# Shaping a minibinder for CheW

The target is the chemotaxis protein CheW from Natrialbaceae, or possibly one domain of it. Its binding site is mostly strands, offering both nonpolar side chains and exposed backbone.

Target sequence: MTDTDEQSGPMVLPFELEGERYCVDVDRVRSVLGVDREAVPADATDPWYAGEFTTDGTRVRVVDLGRVVGSGTPARSADPKLVVFTSTDADGSRYGWLVDAVGSPSAVAPSTLEKTVGHSRFVRGRVDLDRQAGRERALWLDAKRINE

Starting binder, 86 residues: MKIRKIKVRVEAKLKNGKGGYKIVLYVEFDLDEDKNERDQALNTLFAVWRVLEEIIEEHGLEEFKEEIEKLFERFVREVEKELKKQ

Co-folded model of the target and the binder:
């Protein structure tokens, strides 16, 4: 058996960004932090490194997710969050996605996955949250592809 | 500083044709009321899920992964209910 990094987990963390609902595998998430919007420049040259800060001894590189998967409209939440991942880059900084709001962990069944047409390679598809068809839909993102 | 204590217990029985397990998930944790309580609870939920994943791998419980996910979902809902009681 050589498949030690495979995640078949339907447990996801839903979040909102630019009016759209997304989700990401919860087992990749380390923490959620509130941040000052002013601490994260909106016009960074590289959206995968849109800023950096340190909290509790952990360096976090900011991924401006709206510019990576969305329309590129700046986040407008009054209380933005960083979704901080367990993985680190080569310099030891953890990835942090800047998002508008974070929901609660929720299970999905992979059988609810509907592939999206013409979307980013970072999007696995659209799934139903809470195992309840038609209630809450989200775009399921591939964090490994985004962060690496 | 004011501390709010959360205590939540959920359980599930896991069975197949070869035998079964009983999993009890009982977690007590503190919230600092001077900070964002929901963020603190979320951070606890991430840690709890990681422990559950480790147990699945260490004890070969992959066939019960869906049932363990449902157990965790109940845990999440119970934590949310406790947060709303204030």
């Amino acid at each position: 058996m050589t498949d030690t990094d495979e995640q078949s987990g339907p447990m996801v963390l839903p979040f909102e960004l630019e009016g759209e609902r997304y989700c990401v595998d919860v087992d990749r998430v380390r923490s959620v932090l509130g941040v000052d919007r002013e601490a994260v420049p909106a016009d960074a040259t590289d959206p995968w490194y849109a800023g950096e800060f340190t909290t509790d001894g952990t360096r976090v590189r900011v991924v401006d997710l709206g510019r990576v998967v969305g329309s590129g409209t700046p986040a407008r939440s009054a209380d933005p969050k960083l979704v901080v991942f367990t993985s680190t880059d080569a310099d030891g900084s953890r990835y942090g996605w800047l998002v508008d709001a974070v929901g609660s962990p929720s299970a999905v069944a992979p059988s609810t996955l509907e592939k999206t047409v013409g979307h980013s390679r970072f999007v696995r598809g659209r799934v139903d949250l809470d195992r309840q068809a038609g209630r809450e839909r989200a775009l399921w993102l591939d964090a490994k592809r985004i962060n690496e | 500083m004011k501390i709010r204590k959360i205590k939540v217990r959920v359980e599930a029985k896991l069975k197949n044709g070869k035998g079964g397990y009983k999993i009890v998930l009982y977690v007590e944790f503190d919230l600092d009321e001077d900070k964002n309580e929901r963020d603190q609870a979320l951070n606890t939920l991430f840690a709890v899920w990681r422990v559950l994943e480790e147990i699945i791998e260490e004890h070969g419980l992959e066939e019960f992964k869906e049932e363990i996910e449902k157990l965790f979902e109940r845990f999440v809902r119970e934590v949310e209910k406790e947060l709303k009681k204030q």

The binder meets CheW through two helices. All structures and binding effects here come from computer prediction, not from experiments. Each design mutates the incumbent, the best binder so far, and its mutations are kept only if it becomes the new incumbent.

## 1. N43I and W49K

Binder Asn43 hydrogen-bonds to CheW's Val32 backbone, while Trp49 lies against CheW's Met11, Val26 and Asp27. What happens with isoleucine and lysine?

The predicted loss is large, and no reliable binding arrangement emerges. Removing a hydrogen bond and placing a charge beside nonpolar residues could both contribute.

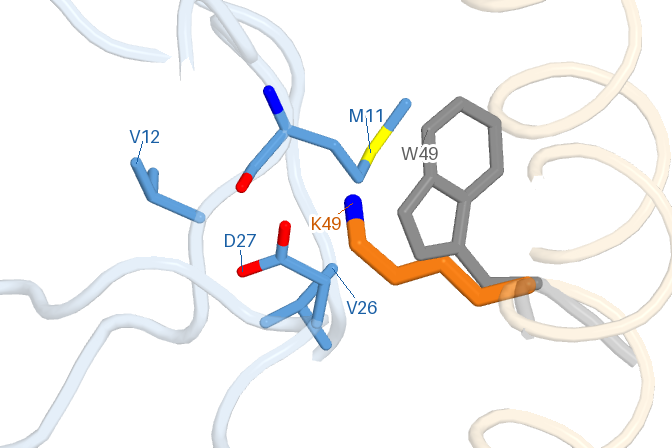
W49K, overlaid on the earlier pose near Met11, Val26 and Asp27, with the old side chain gray, the new orange and target residues blue. Each close-up shows one of several predicted models, with close polar atoms joined by dashes; some don't hold up in repeat predictions, and the text doesn't count them.

## 2. R38F and E53L

Binder Arg38 hydrogen-bonds to CheW's Ser104 and the backbone of Val102 and Gly103; Glu53 sits against CheW's similarly charged Asp27. How do nonpolar replacements fare?

The modelled interaction is essentially unchanged, so the incumbent stays. Phe38 rests on target Gly103 and Ser104, and Leu53 on Asp27. Relieved repulsion may offset the lost hydrogen bonds.

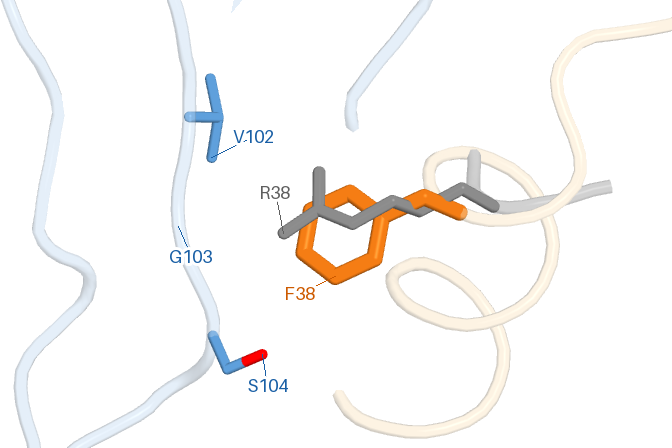
R38F beside target Val102, Gly103 and Ser104.

## 3. F72M and E73Q

Binder Phe72 touches CheW's Met11 and Pro105, while Glu73 bonds to its Ala107 backbone and Arg131. What do methionine and glutamine do here?

The modelled interaction gets weaker. Gln73 reaches target Ser8 and Met11, but Met72 makes no lasting contact, suggesting that the ring's packing matters.

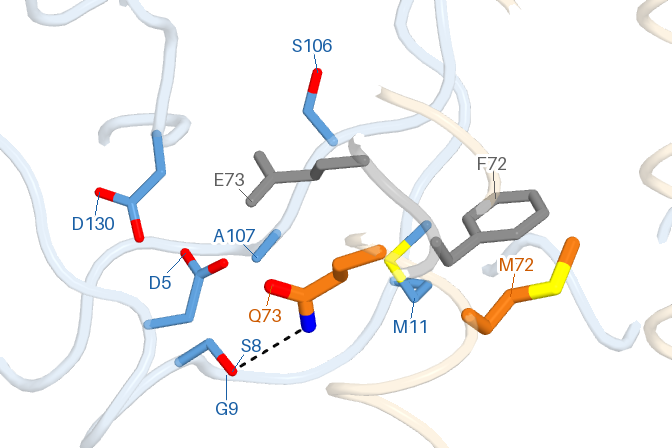
F72M and E73Q near target Ser8, Met11 and Ala107.

## 4. F72L and E73S

What if the same pair, facing CheW's Met11, Pro105 and Ala107, becomes leucine and serine?

The calculation disfavors this design. Leu72 has no stable partner, and Ser73 only grazes target Met11. Nonpolar character alone may be insufficient at position 72.

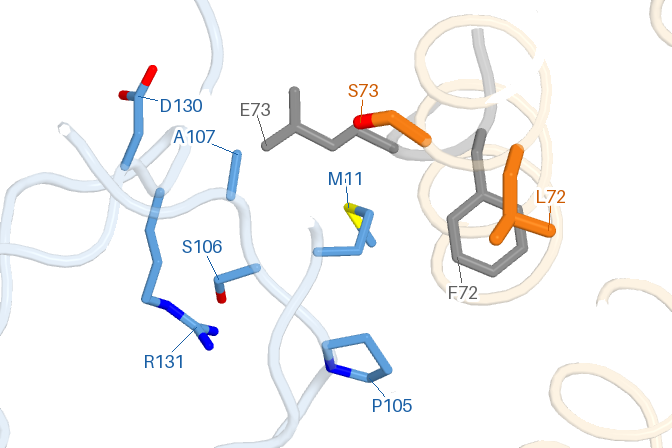
F72L and E73S near target Met11, Pro105 and Ala107.

## 5. R38Q and R50Q

Both binder arginines bond to CheW's backbone, Arg38 at Val102 and Gly103, Arg50 at Asp27 and Val29. How does glutamine compare?

This design is less likely to bind, by the model. Neither glutamine holds a contact, probably because each is shorter than arginine.

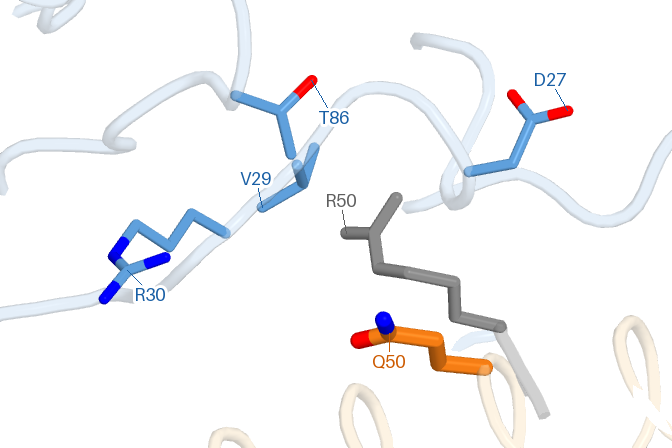
R50Q beside target Asp27, Val29 and Arg30.

## 6. R38W and E66S

Binder Arg38 bonds along CheW's Val102 to Ser104, and Glu66 forms a salt bridge with its Arg131. What follows from tryptophan and serine?

The pair is expected to reduce affinity. Trp38 leans on target Ser104 without hydrogen bonding, and Ser66 merely brushes Glu6 and Ser8, apparently too little compensation for the lost polar contacts.

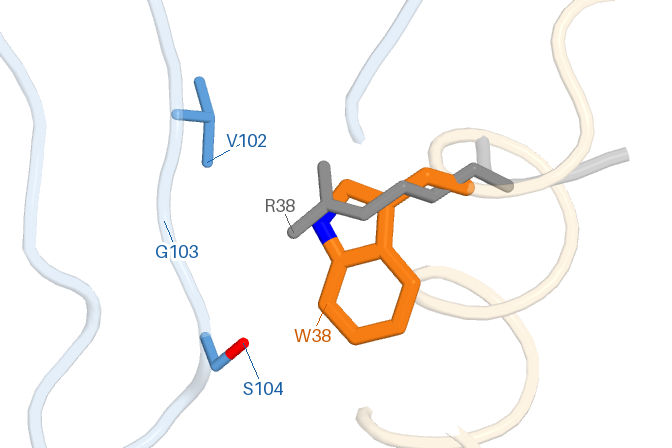
R38W beside target Val102, Gly103 and Ser104.

## 7. F46Y and E80A

Binder Phe46 nestles among CheW's Leu13, Val26, Val29, Ser31 and Val32; Glu80 hydrogen-bonds to its Ser104. What comes of adding a hydroxyl to one and shortening the other?

The calculation strongly disfavors the result and cannot place the binder with confidence. Burying a hydroxyl in a mostly nonpolar pocket is a plausible cost, though losing Glu80 may also matter.

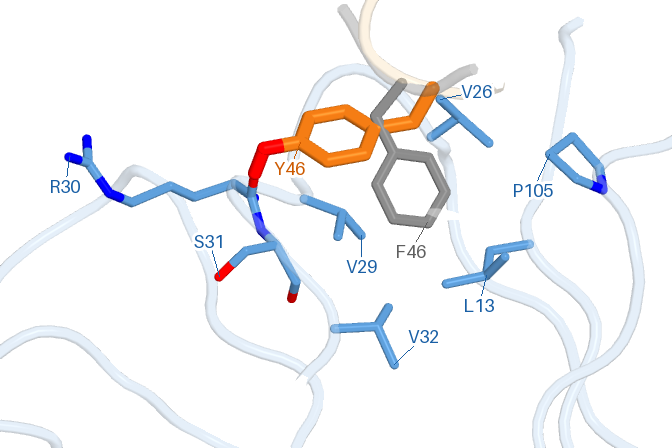
F46Y among target Leu13, Val26, Val29 and Val32.

## 8. W49Y and E66S

Binder Trp49 covers CheW's Met11, Val26 and Asp27, and Glu66 pairs with its Arg131. How do tyrosine and serine fare?

They bring a predicted gain, and this design becomes the incumbent. Tyr49 keeps the same partners, while Ser66 hydrogen-bonds to the backbone of target Ser8. The smaller ring or the new bond may help, although E66S also appears in the disfavored design 6.

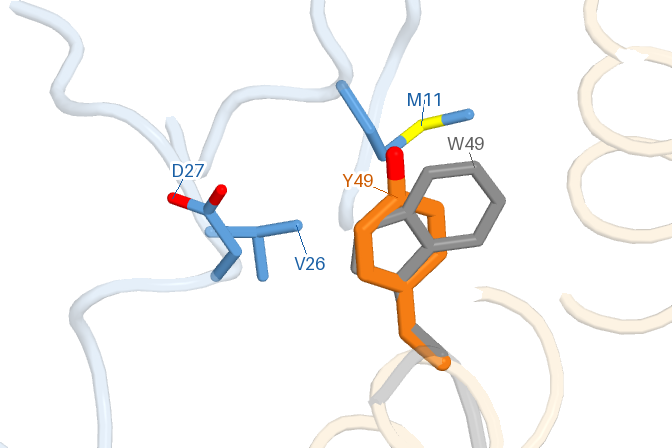
W49Y beside target Met11, Val26 and Asp27.

## 9. D39M and E80D

Binder Asp39 forms a salt bridge with CheW's Lys81, and Glu80 bonds to its Ser104. What happens with methionine and a shorter acid?

The modelled interaction weakens. Asp80 retains its bond, and Met39 touches target Val32, Leu33 and Lys81. That packing may not repay the lost charge pair.

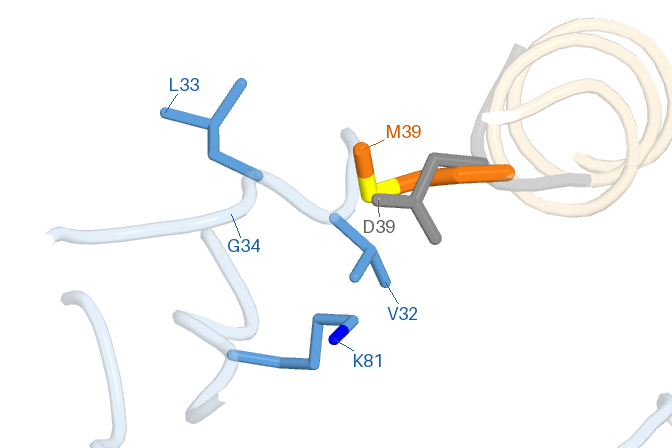
D39M near target Val32, Leu33 and Lys81.

## 10. N43H and E73A

Binder Asn43 and Glu73 hydrogen-bond to CheW's backbone at Val32 and Ala107, respectively. How do histidine and alanine compare?

Binding becomes far less likely, by the model, and the binder's placement is uncertain. No contacts are available to explain this, but histidine may fit asparagine's space poorly.

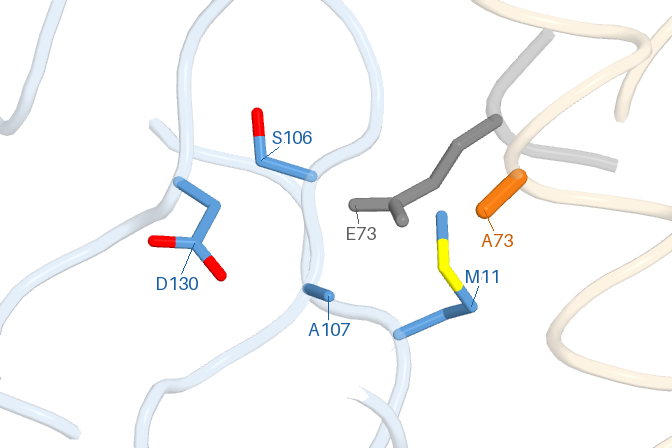
E73A near target Met11, Ser106 and Ala107.

## 11. R38Q and N43D

Binder Arg38 bonds to CheW's Val102, Gly103 and Ser104, and Asn43 to its Val32. What do glutamine and aspartate change?

A large predicted loss follows. Gln38 keeps only the Ser104 bond, and Asp43 scarcely meets target Ser31 and Val32. Aspartate lacks asparagine's side-chain hydrogen-bond donor, which the target backbone may need.

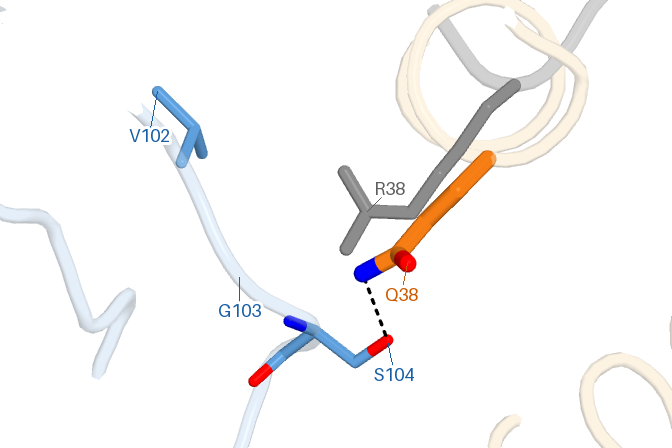
R38Q beside target Val102, Gly103 and Ser104.

## 12. D39E and R50K

Binder Asp39 pairs with CheW's Lys81, and Arg50 bonds to its Val29 backbone. What if both change shape but keep their charge?

The mutations are expected to reduce affinity. Glu39 keeps the salt bridge and adds contacts with target Leu33 and Gly34, but Lys50 has no steady partner. Arginine's broad, hydrogen-bonding tip may be what is missing.

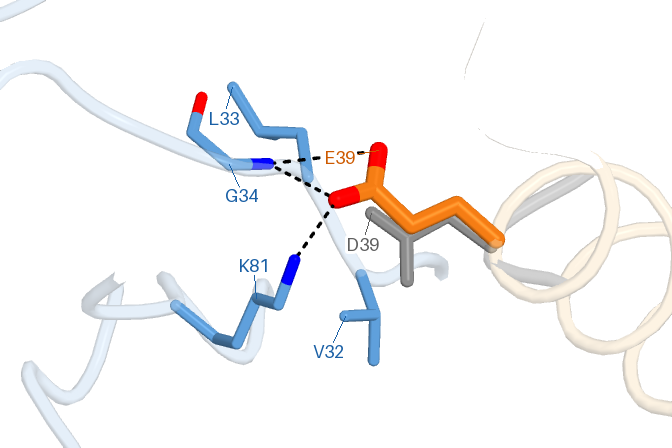
D39E near target Leu33, Gly34 and Lys81.

## 13. F46I and F72H

Binder Phe46 fills the pocket around CheW's Leu13, and Phe72 spans its Met11 and Pro105. How do isoleucine and histidine fare?

The modelled interaction gets much weaker. Ile46 reaches only target Leu13 and Val29, His72 only Pro105, and binder Arg38 loses its backbone bonds. Poorer packing seems to unsettle other parts of the interface.

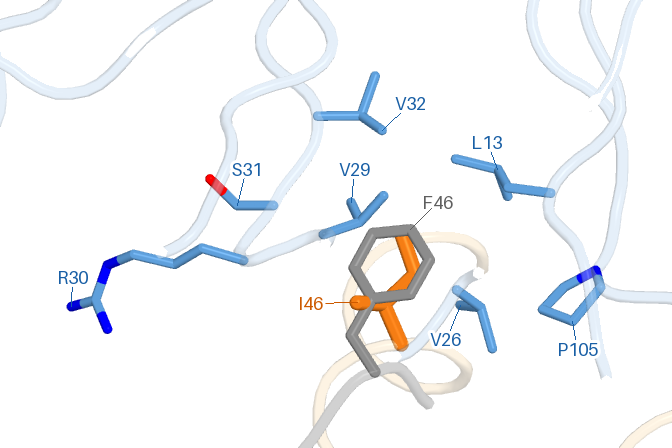
F46I among target Leu13, Val26, Val29 and Val32.

## 14. E69Q and E73L

Binder Glu69 skims CheW's Ser8, Gly9 and Met11; Glu73 touches Met11 and bonds to the Ala107 backbone. What follows from removing both charges?

The calculation favors this design, making it the incumbent. Gln69 and Leu73 both settle against target Met11, and Leu73 also meets Ser106. Uncharged neighbors probably suit the methionine well enough to outweigh the lost hydrogen bond.

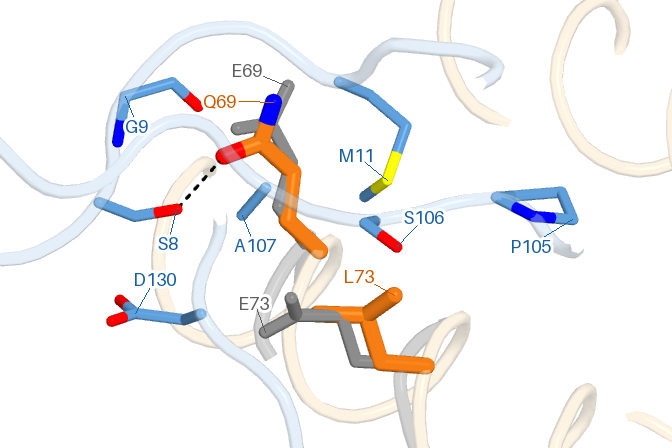
E69Q and E73L near target Met11, Ser106 and Ala107.

## 15. L73I and E80Y

Binder Leu73 touches CheW's Met11 and Ser106, while Glu80 bonds to its Ser104. What do isoleucine and tyrosine do?

The result is a predicted loss. Ile73 keeps only Met11, and Tyr80 touches Ser104 without a hydrogen bond. Either change could be responsible.

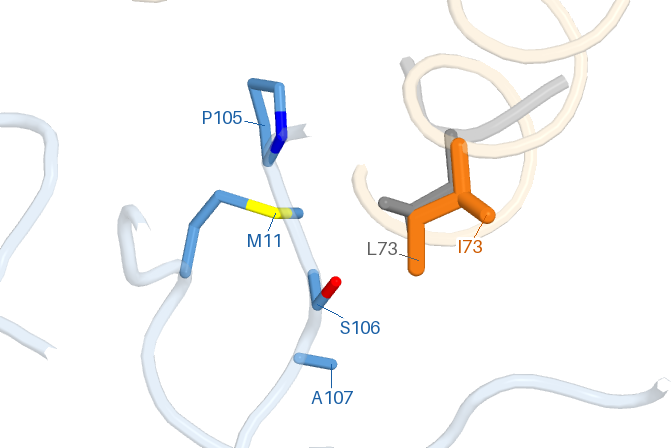
L73I near target Met11, Pro105 and Ser106.

## 16. Y49M and R77F

Binder Tyr49 covers CheW's Met11, Val26 and Asp27, and Arg77 touches its Gln132. How do methionine and phenylalanine compare?

The calculation disfavors them. Phe77 still meets Gln132, but both Met49 and binder Glu53 lose touch with target Asp27. A ring at position 49 may span this patch better.

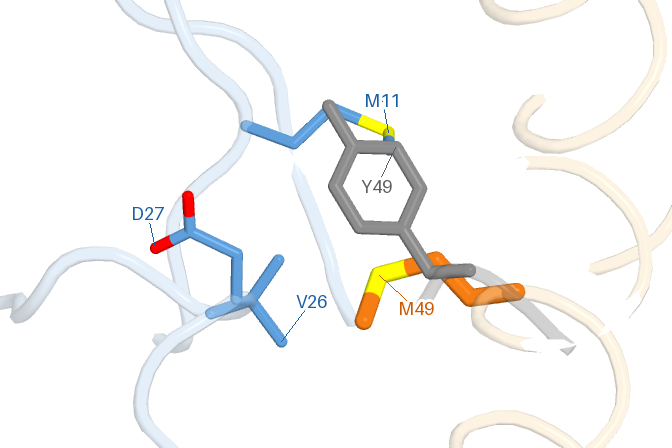
Y49M beside target Met11, Val26 and Asp27.

## What CheW wants from a binder

Design 14 is the overall best. It carries W49Y, E66S, E69Q and E73L, has a confidently predicted interface, and is strongly favored over the start by the calculation.

Final sequence: MKIRKIKVRVEAKLKNGKGGYKIVLYVEFDLDEDKNERDQALNTLFAVYRVLEEIIEEHGLEEFKSEIQKLFLRFVREVEKELKKQ

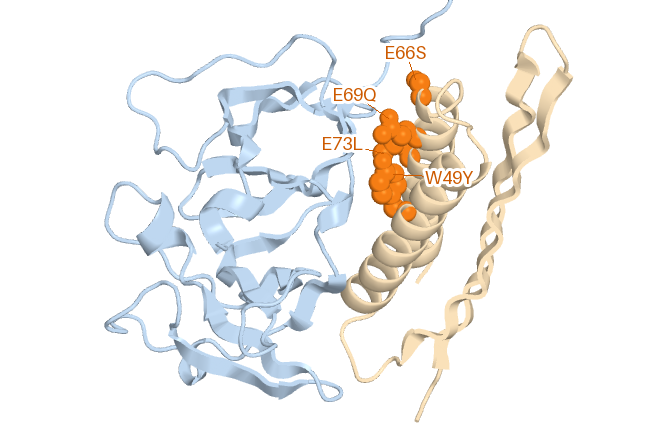
The whole final complex, with CheW pale blue, the binder pale orange and side chains that differ from the start as orange spheres.

Because the mutations come in pairs, preferences at single positions are inferences. On the binder's first helix, the predictions favor Phe46 in the nonpolar pocket and an aromatic residue at 49, with tyrosine in the best design. Around them, Asn43, Arg50 and Arg38 hydrogen-bond to target backbone, although phenylalanine at 38 is tolerated alongside E53L. An acid at 39 complements target Lys81.

On the second helix, they favor Phe72 across target Met11 and Pro105, with uncharged Gln69 and Leu73 also against Met11. Binder Ser66 and Glu80 supply hydrogen bonds at either end.

The predictions argue against designs that alter the phenylalanines at 46 or 72, put a charge at 49, replace Asn43, or shorten the arginines that reach CheW's backbone.